The binder covers a patch on a bacterial Dabb family protein where a helix runs through a short loop into a beta strand. The patch mixes hydrophobic side chains with charged ones. The binder is a 125-residue nanobody that reaches it with its CDR2 and CDR3 loops.

Target sequence: MFIHNVYFWLAIGLDNEAIVAFEEGLESLCQSPPVKSGYYGTPADTHRDVVVNNYSYGMVLIFDDKAGQDAYQVGEVHQCFVAQHMSKWERVVVYDIQTQ

Starting nanobody: DVQLVESGGGLVQPGGSLRLSCAASGRTFSNYDTGWFRQAPGKAREFVVAIYFGVPYTDAVSLEGRFTISRDNAKNTVYLQINSLRPEDTAVYYCASQDEDAHEWRAGRNGFGYWGQGTLVTVSS

Backbone model:
Amino acid sequence: MFIHNVYFWLAIGLDNEAIVAFEEGLESLCQSPPVKSGYYGTPADTHRDVVVNNYSYGMVLIFDDKAGQDAYQVGEVHQCFVAQHMSKWERVVVYDIQTQ
Amino acid sequence: DVQLVESGGGLVQPGGSLRLSCAASGRTFSNYDTGWFRQAPGKAREFVVAIYFGVPYTDAVSLEGRFTISRDNAKNTVYLQINSLRPEDTAVYYCASQDEDAHEWRAGRNGFGYWGQGTLVTVSS
């Protein structure tokens, strides 16, 4: 499996409409082909020293393989999501996992 | 070695247009974020436009629709189209490419580590 993990820090001062649209965008990504399973959410209430909990949203997309992730990257849903929402982002971090 | 070479600058009249080019060697532009910056005399370097995640991104300076980034993958070249030129657009224009050691994306000019020498655009008043 290939697991695509994305963490978004949103700009300060976004209105509620902008945030709702961003969440709808995340939902659309989670449901887009060739994503096998997709989830998004906000930081859990955990506070150990190694826990990063200052992001706004995290998203996890699971693919069968890297070819699925590559197809997702160039796909229309992903490209539209970036075009519509990138102005809302202050910081983005990605962790890609190839399972053993 | 990654090298970026800008061209296409020159002297233009107000209201005119220019297309700047940035040719890369040592990397394939389509695999990296690429951007255009400018620096007017005596001023800090300022972000103009970039391709992030394969998508054009602009800030408030570029929101007037006068600055358009494009890419020709076959020529490994990125372009900046500048329309409706104004005297305040006079600057040295720099092409930039993503640093290989960038660990995150941030809004603005973060994450660029390779820079061209620049091409001068002069808009007569």

All structures and binding effects described here are computed predictions, not measurements. Residues are numbered sequentially along each chain, without an antibody numbering scheme. Every edit is in the nanobody, and each mutant is compared with its parent, the best design so far.

## Mutant 1: Phe53 to Ile

Problem: Phe53 in CDR2 rests against the target's Val82, Met86 and Trp89. What happens with isoleucine there?

Solution: The mutant is expected to be a weaker binder, so the parent stays. It has no reliable placement on the target. A smaller, branched side chain probably covers this hydrophobic patch less well than a flat ring.

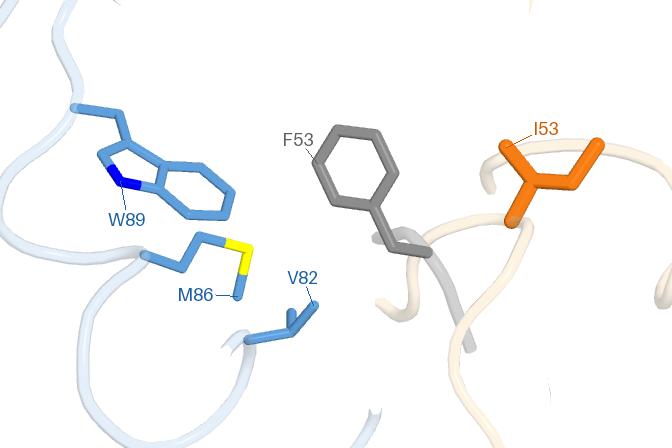
Phe53 to Ile on the parent's pose, with the old side chain gray, the new one orange and target Val82, Met86 and Trp89 blue. These views use one predicted model apiece and draw its polar contacts as dashes; the description keeps to bonds found in a majority of the models.

## Mutant 2: Gly54 to Asp, Val55 to Met, Tyr57 to Leu

Problem: In CDR2, Gly54 grazes target Gln79, Val55 contacts target Gln79 and Val82, and Tyr57 lies against target Met86. How do these edits fare together?

Solution: The result is expected to be a much weaker binder and is dropped. Its position is uncertain, and no single edit can be blamed. Lost glycine flexibility, the new charge or the missing ring could each matter.

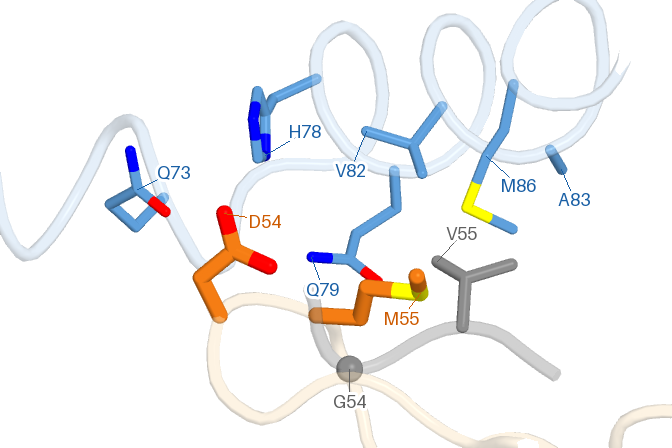
Val55 to Met and Gly54 to Asp on the parent's pose, near target Gln79, Val82 and Met86.

## Mutant 3: Val55 to Phe

Problem: Val55 meets Gln79 and Val82 on the target's helix. What does phenylalanine do in its place?

Solution: This mutant is expected to be a stronger binder and becomes the parent. Phe55 keeps those contacts and adds target Ala83 and Met86, probably burying more of the helix's hydrophobic face. Elsewhere, binder Tyr57 gains contact with target Ser87, and binder Trp105 trades target Met86 for Arg91.

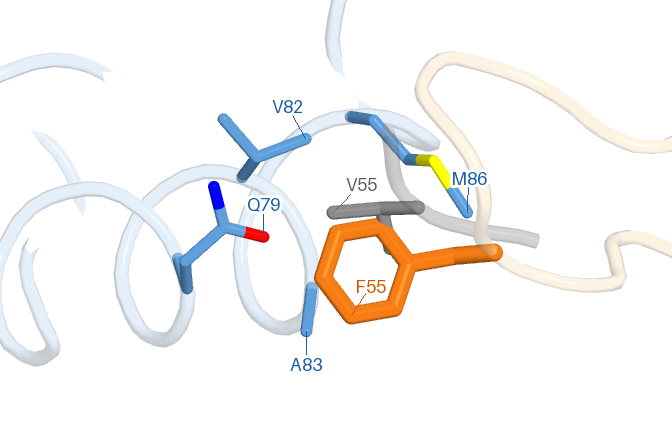
Val55 to Phe beside target Gln79, Val82, Ala83 and Met86.

## Mutant 4: Tyr52 to Leu

Problem: In this parent, Tyr52 of CDR2 only brushes target Met86. How does leucine compare?

Solution: A much weaker binder is expected, with no dependable pose, and Tyr52 stays. So light a contact does not explain the loss. The ring may help shape CDR2.

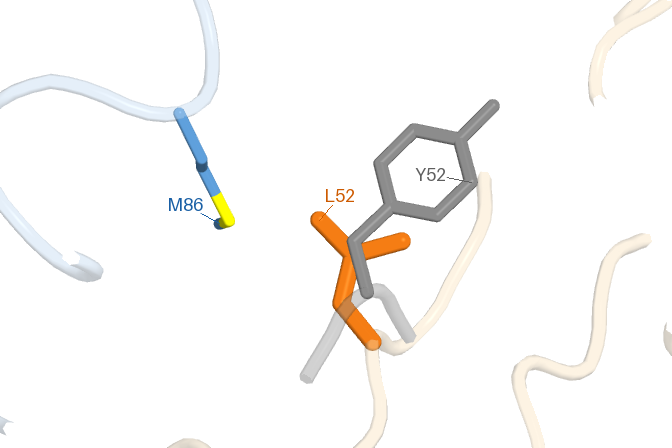
Tyr52 to Leu on the parent's pose, with target Met86.

## Mutant 5: Phe53 to Met

Problem: Phe53 now sits against target Val82 and Trp89. What follows from swapping it for flexible methionine?

Solution: The swap is expected to give a much weaker binder and is not kept. Its contacts cannot be assigned. Methionine and isoleucine are both hydrophobic, so the patch seems to favor the ring's shape as well as its oiliness.

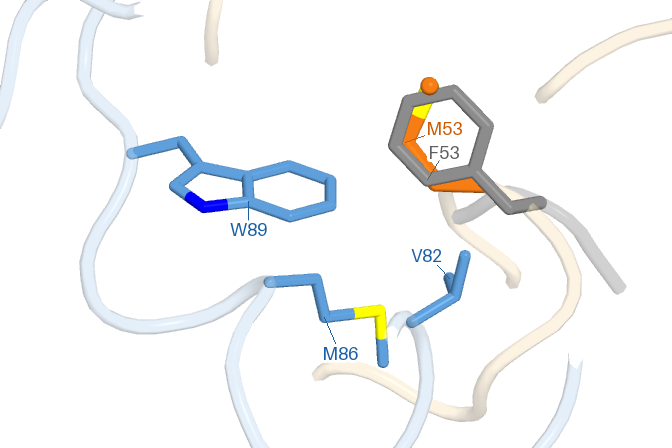
Phe53 to Met on the parent's pose, with target Val82, Met86 and Trp89.

## Mutant 6: Ala107 to Lys

Problem: Ala107 in CDR3 touches Glu90 on the target's strand, and their backbones share a hydrogen bond. What does lysine change?

Solution: The lysine version is expected to be a stronger binder and is carried forward. It keeps alanine's contacts, forms a salt bridge with target Glu90 and hydrogen-bonds to the target backbone at Ser87 and Trp89. Its long, positive side chain likely suits this cluster of oxygen atoms.

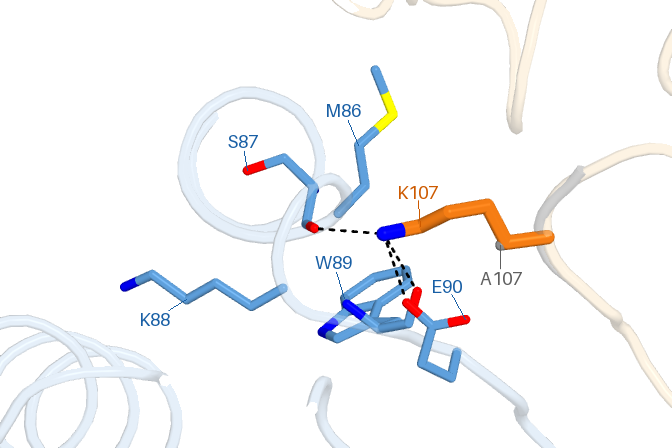
Ala107 to Lys with target Ser87, Trp89 and Glu90.

## Mutant 7: Asp101 to Asn, Glu104 to Gly, Arg106 to Tyr

Problem: In CDR3, Asp101 has no steady target contact, Glu104 forms a salt bridge with target Arg91, and Arg106 holds a like charge near that same arginine. What is the net effect of editing all three?

Solution: Together they are expected to make a stronger binder, the new parent. Tyr106 lies against target Arg91 and hydrogen-bonds to it, and binder His103 gains a backbone hydrogen bond with that residue. Gly104 loses the salt bridge and only skims target Val92 and Val93. Relief of charge repulsion may outweigh that loss, though no edit is tested alone.

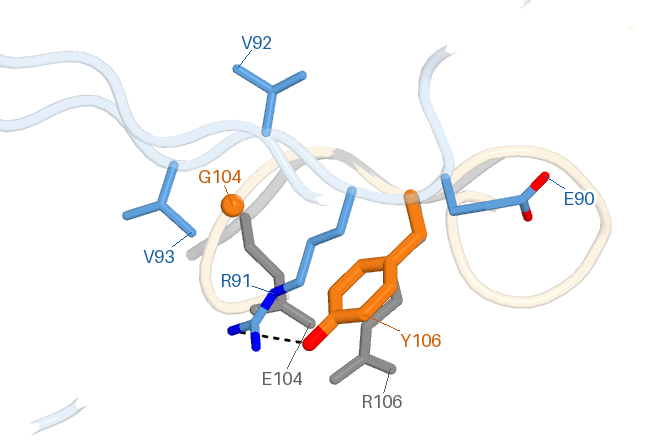
Arg106 to Tyr and Glu104 to Gly along target Glu90, Arg91, Val92 and Val93.

## Mutant 8: Asn110 to Asp

Problem: Asn110 in CDR3 makes no lasting contact with the target. Does a negative charge here matter?

Solution: The mutant is expected to bind about as well as the parent, which stays. Asp110 also lacks a steady target partner, probably why little changes.

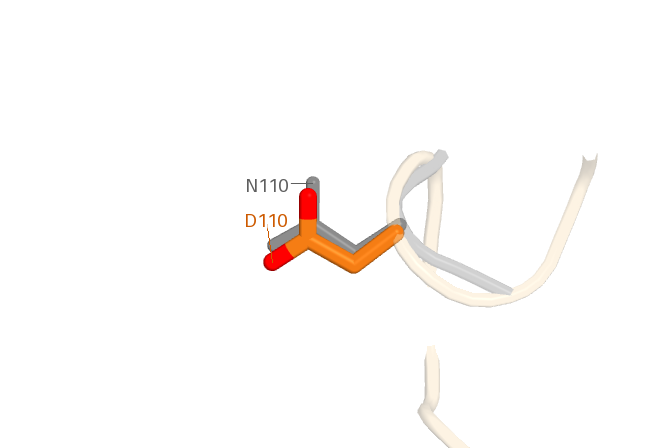
Asn110 to Asp, with no target residue close enough to draw.

## Mutant 9: Gln98 to Glu, Glu100 to Asp, Asn110 to Asp

Problem: None of these CDR3 residues touches the target consistently. What do three chemically modest edits add up to?

Solution: They are expected to yield a much weaker binder and are discarded. The pose is uncertain, and target contacts offer no explanation. Since Asn110 to Asp alone changes little, the other edits or the combination may disturb the loop's shape.

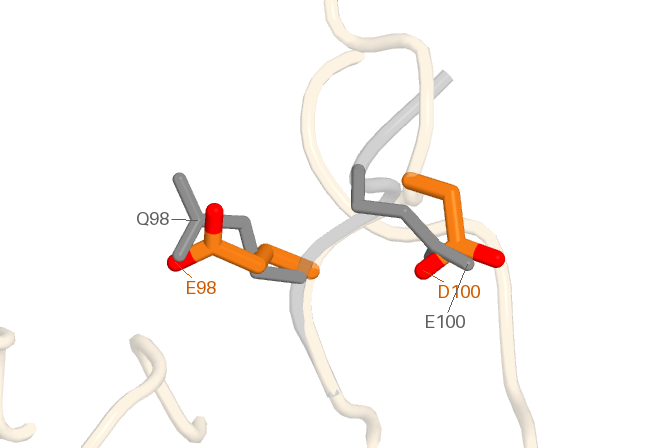
Gln98 to Glu and Glu100 to Asp on the parent's pose, with no target residue near enough to show.

## Mutant 10: Lys107 to Leu

Problem: Lys107 pairs with target Glu90 and bonds to the target backbone at Ser87, Trp89 and Glu90. How does uncharged leucine fare?

Solution: This is expected to be a much weaker binder, so lysine remains. Leu107 keeps the packing and backbone bond with target Glu90 but loses the salt bridge and the other hydrogen bonds. That points to lysine's charged tip as the valuable part.

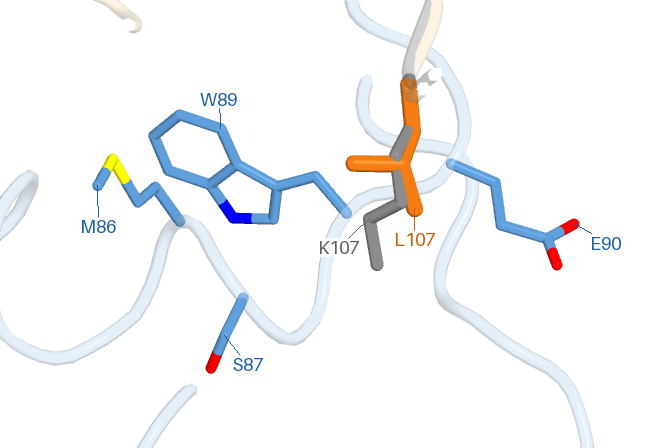
Lys107 to Leu with target Ser87, Trp89 and Glu90.

## Mutant 11: Phe53 to Tyr, Gly104 to Asn, Trp105 to Tyr

Problem: Phe53 covers target Val82, Met86 and Trp89, while Gly104 grazes target Val92 and Val93. Trp105 lies along target Trp89 through Val92, pairing backbones with Val92. What happens when all three change?

Solution: The combination is expected to be a much weaker binder and is set aside. No trustworthy pose emerges. A hydroxyl in the hydrophobic patch, a less flexible loop or a smaller ring along the strand could each contribute.

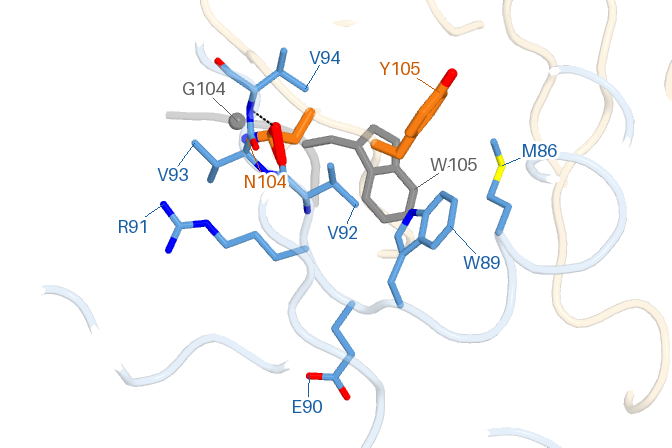
Trp105 to Tyr and Gly104 to Asn near target Trp89, Arg91, Val92 and Val93.

## Mutant 12: Tyr52 to Val

Problem: Tyr52 still makes only glancing contact with target Met86. What about a compact valine?

Solution: With valine, the nanobody is expected to be a much weaker binder, and the parent stands. Its placement is unresolved. As with leucine, lost support for CDR2 is a plausible cause that the target contacts cannot confirm.

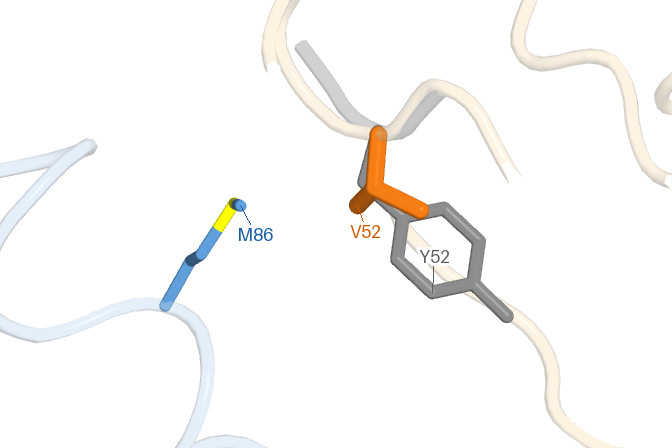
Tyr52 to Val on the parent's pose, beside target Met86.

## Mutant 13: Gly104 to Val

Problem: Gly104 lightly touches target Val92 and Val93. What does a hydrophobic side chain do here?

Solution: It is expected to produce a much weaker binder, without a clear pose, so glycine stays. Earlier parents accommodate glutamate here, so size alone is an unlikely cause. Valine's branching next to the backbone may strain or crowd the loop.

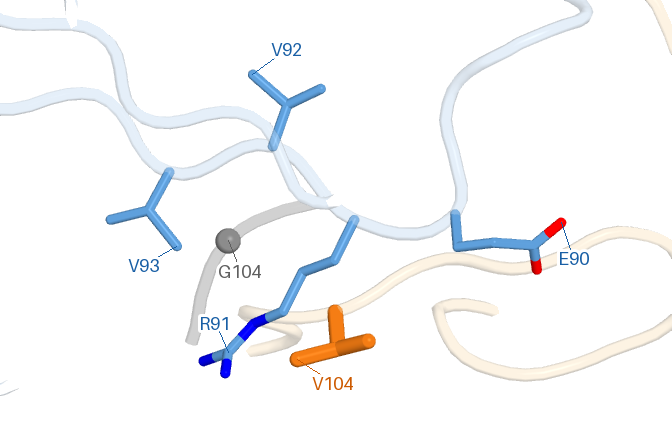
Gly104 to Val on the parent's pose, near target Arg91, Val92 and Val93.

## Mutant 14: Phe53 to Tyr, Gly104 to Ala, Tyr106 to Trp

Problem: Phe53 contacts target Val82, Met86 and Trp89, Gly104 skims target Val92 and Val93, and Tyr106 hydrogen-bonds to target Arg91. What if each grows a little?

Solution: A much weaker binder is expected, and none of the edits is kept. Without a reliable pose, their effects are hard to separate. Phe53 to Tyr also appears in mutant 11, but so does the loss of Gly104.

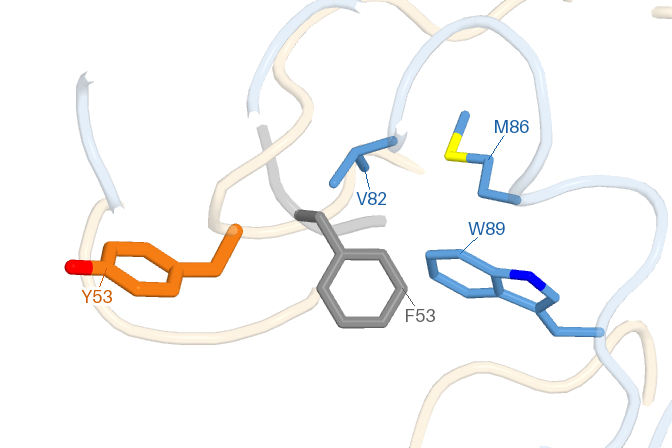
Phe53 to Tyr on the parent's pose, with target Val82, Met86 and Trp89.

## Mutant 15: Lys107 to His

Problem: Lys107 reaches target Glu90 and the backbone of target Ser87 and Trp89. How does histidine, another polar residue, compare?

Solution: The histidine mutant is expected to be a much weaker binder and is dropped. Its contacts are uncertain. Shorter and mostly neutral, histidine probably cannot supply lysine's reach or charge.

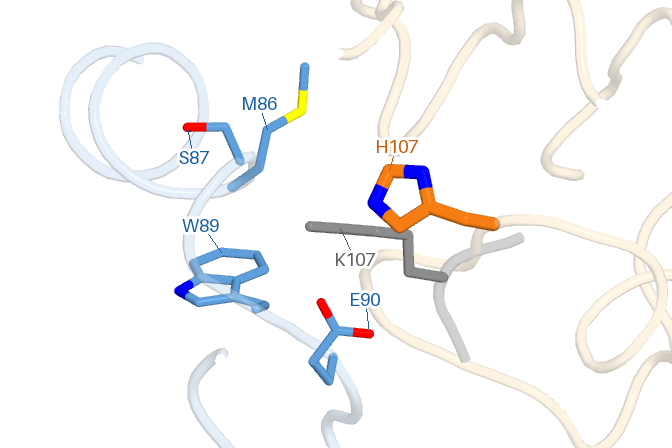
Lys107 to His on the parent's pose, with target Ser87, Trp89 and Glu90.

## Mutant 16: Phe55 to Gly

Problem: Phe55 now lies across target Val82, Ala83 and Met86. What comes of removing its side chain?

Solution: What remains is expected to be a much weaker binder with no settled pose, so Phe55 is retained. Glycine likely uncovers the helix and loosens CDR2.

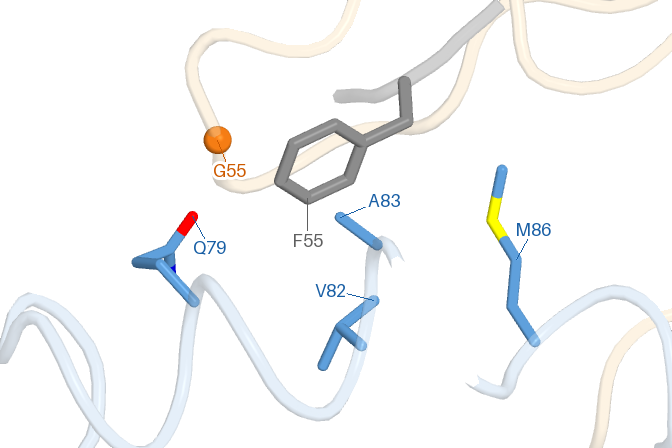
Phe55 to Gly on the parent's pose, with target Val82, Ala83 and Met86.

## Mutant 17: Phe55 to Pro

Problem: What if rigid proline replaces Phe55 against target Val82, Ala83 and Met86?

Solution: This too is expected to be a much weaker binder, leaving the parent unchanged. It cannot be placed with confidence. Proline probably lacks the reach to cover the helix and may bend the loop.

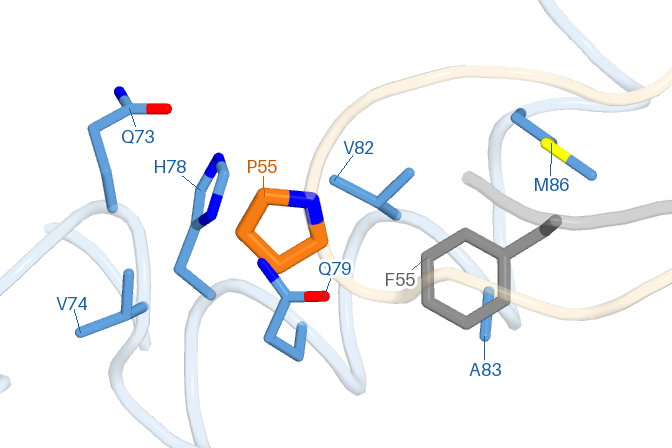
Phe55 to Pro on the parent's pose, near target Gln79, Val82, Ala83 and Met86.

## Mutant 18: Tyr52 to Leu, in a different parent

Problem: Tyr52 still just brushes target Met86, but CDR3 has changed since mutant 4. How does leucine fare now?

Solution: Again the mutant is expected to be a much weaker binder, with an uncertain pose, and is not kept. The repeat suggests a structural role for Tyr52 that the CDR3 edits do not replace.

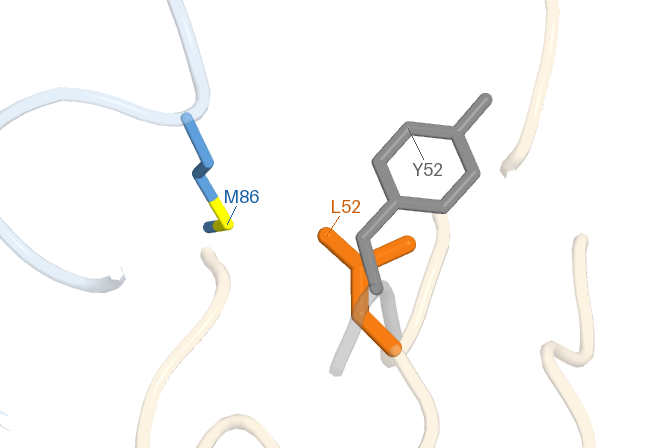
Tyr52 to Leu on the parent's pose, next to target Met86.

## Mutant 19: Lys107 to Gly

Problem: Lys107 engages target Glu90 through both backbone and side chain, and also bonds to target Ser87 and Trp89. What happens with only a backbone here?

Solution: Glycine is expected to give a much weaker binder, so lysine is kept. The pose is unreliable. Losing the charged tip probably hurts, and added flexibility may unsettle the backbone pairing.

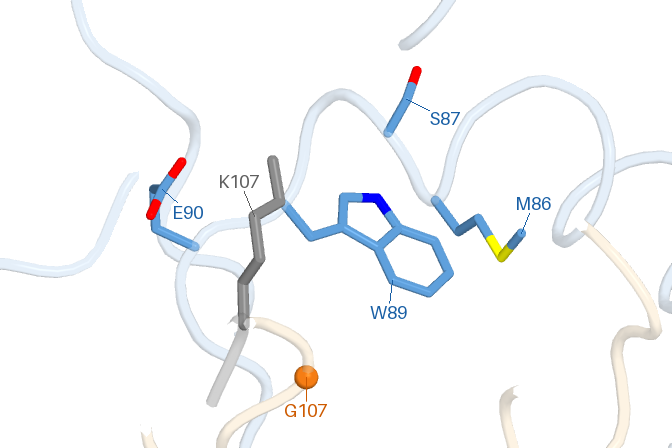
Lys107 to Gly on the parent's pose, with target Ser87, Trp89 and Glu90.

## What this target wants

The best design overall is mutant 7, which is expected to be a much stronger binder than the start, although its modelled interface is only moderately confident. It carries Val55 to Phe, Asp101 to Asn, Glu104 to Gly, Arg106 to Tyr and Ala107 to Lys.

Final nanobody: DVQLVESGGGLVQPGGSLRLSCAASGRTFSNYDTGWFRQAPGKAREFVVAIYFGFPYTDAVSLEGRFTISRDNAKNTVYLQINSLRPEDTAVYYCASQDENAHGWYKGRNGFGYWGQGTLVTVSS

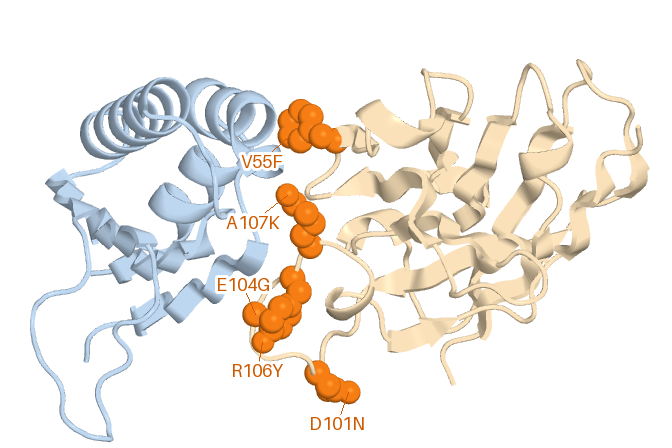
The final complex, with the target pale blue, the binder pale orange and side chains that differ from the start as orange spheres.

On the helix side, the predictions favor aromatic rings. Binder Phe53 and Phe55 together cover target Val82, Ala83, Met86 and Trp89, while binder Tyr57 meets target Ser87.

Along the strand, they favor backbone pairing and compatible charges. Binder Trp105 lays a broad ring along the target and pairs with its Val92. Binder position 107 calls for a long, positive side chain, with lysine reaching target Glu90 and the nearby backbone. Beside target Arg91, the favored combination offers hydrogen-bond partners and no like charge: binder Tyr106 and His103, the latter also bonding to target Tyr95.

In the binder, the predictions argue against nonaromatic replacements at 52 and 53, glycine or proline at 55, valine at 104 and loss of the charge at 107. They also favor caution with loop residues that have little or no target contact, since these may hold the contacting side chains in place.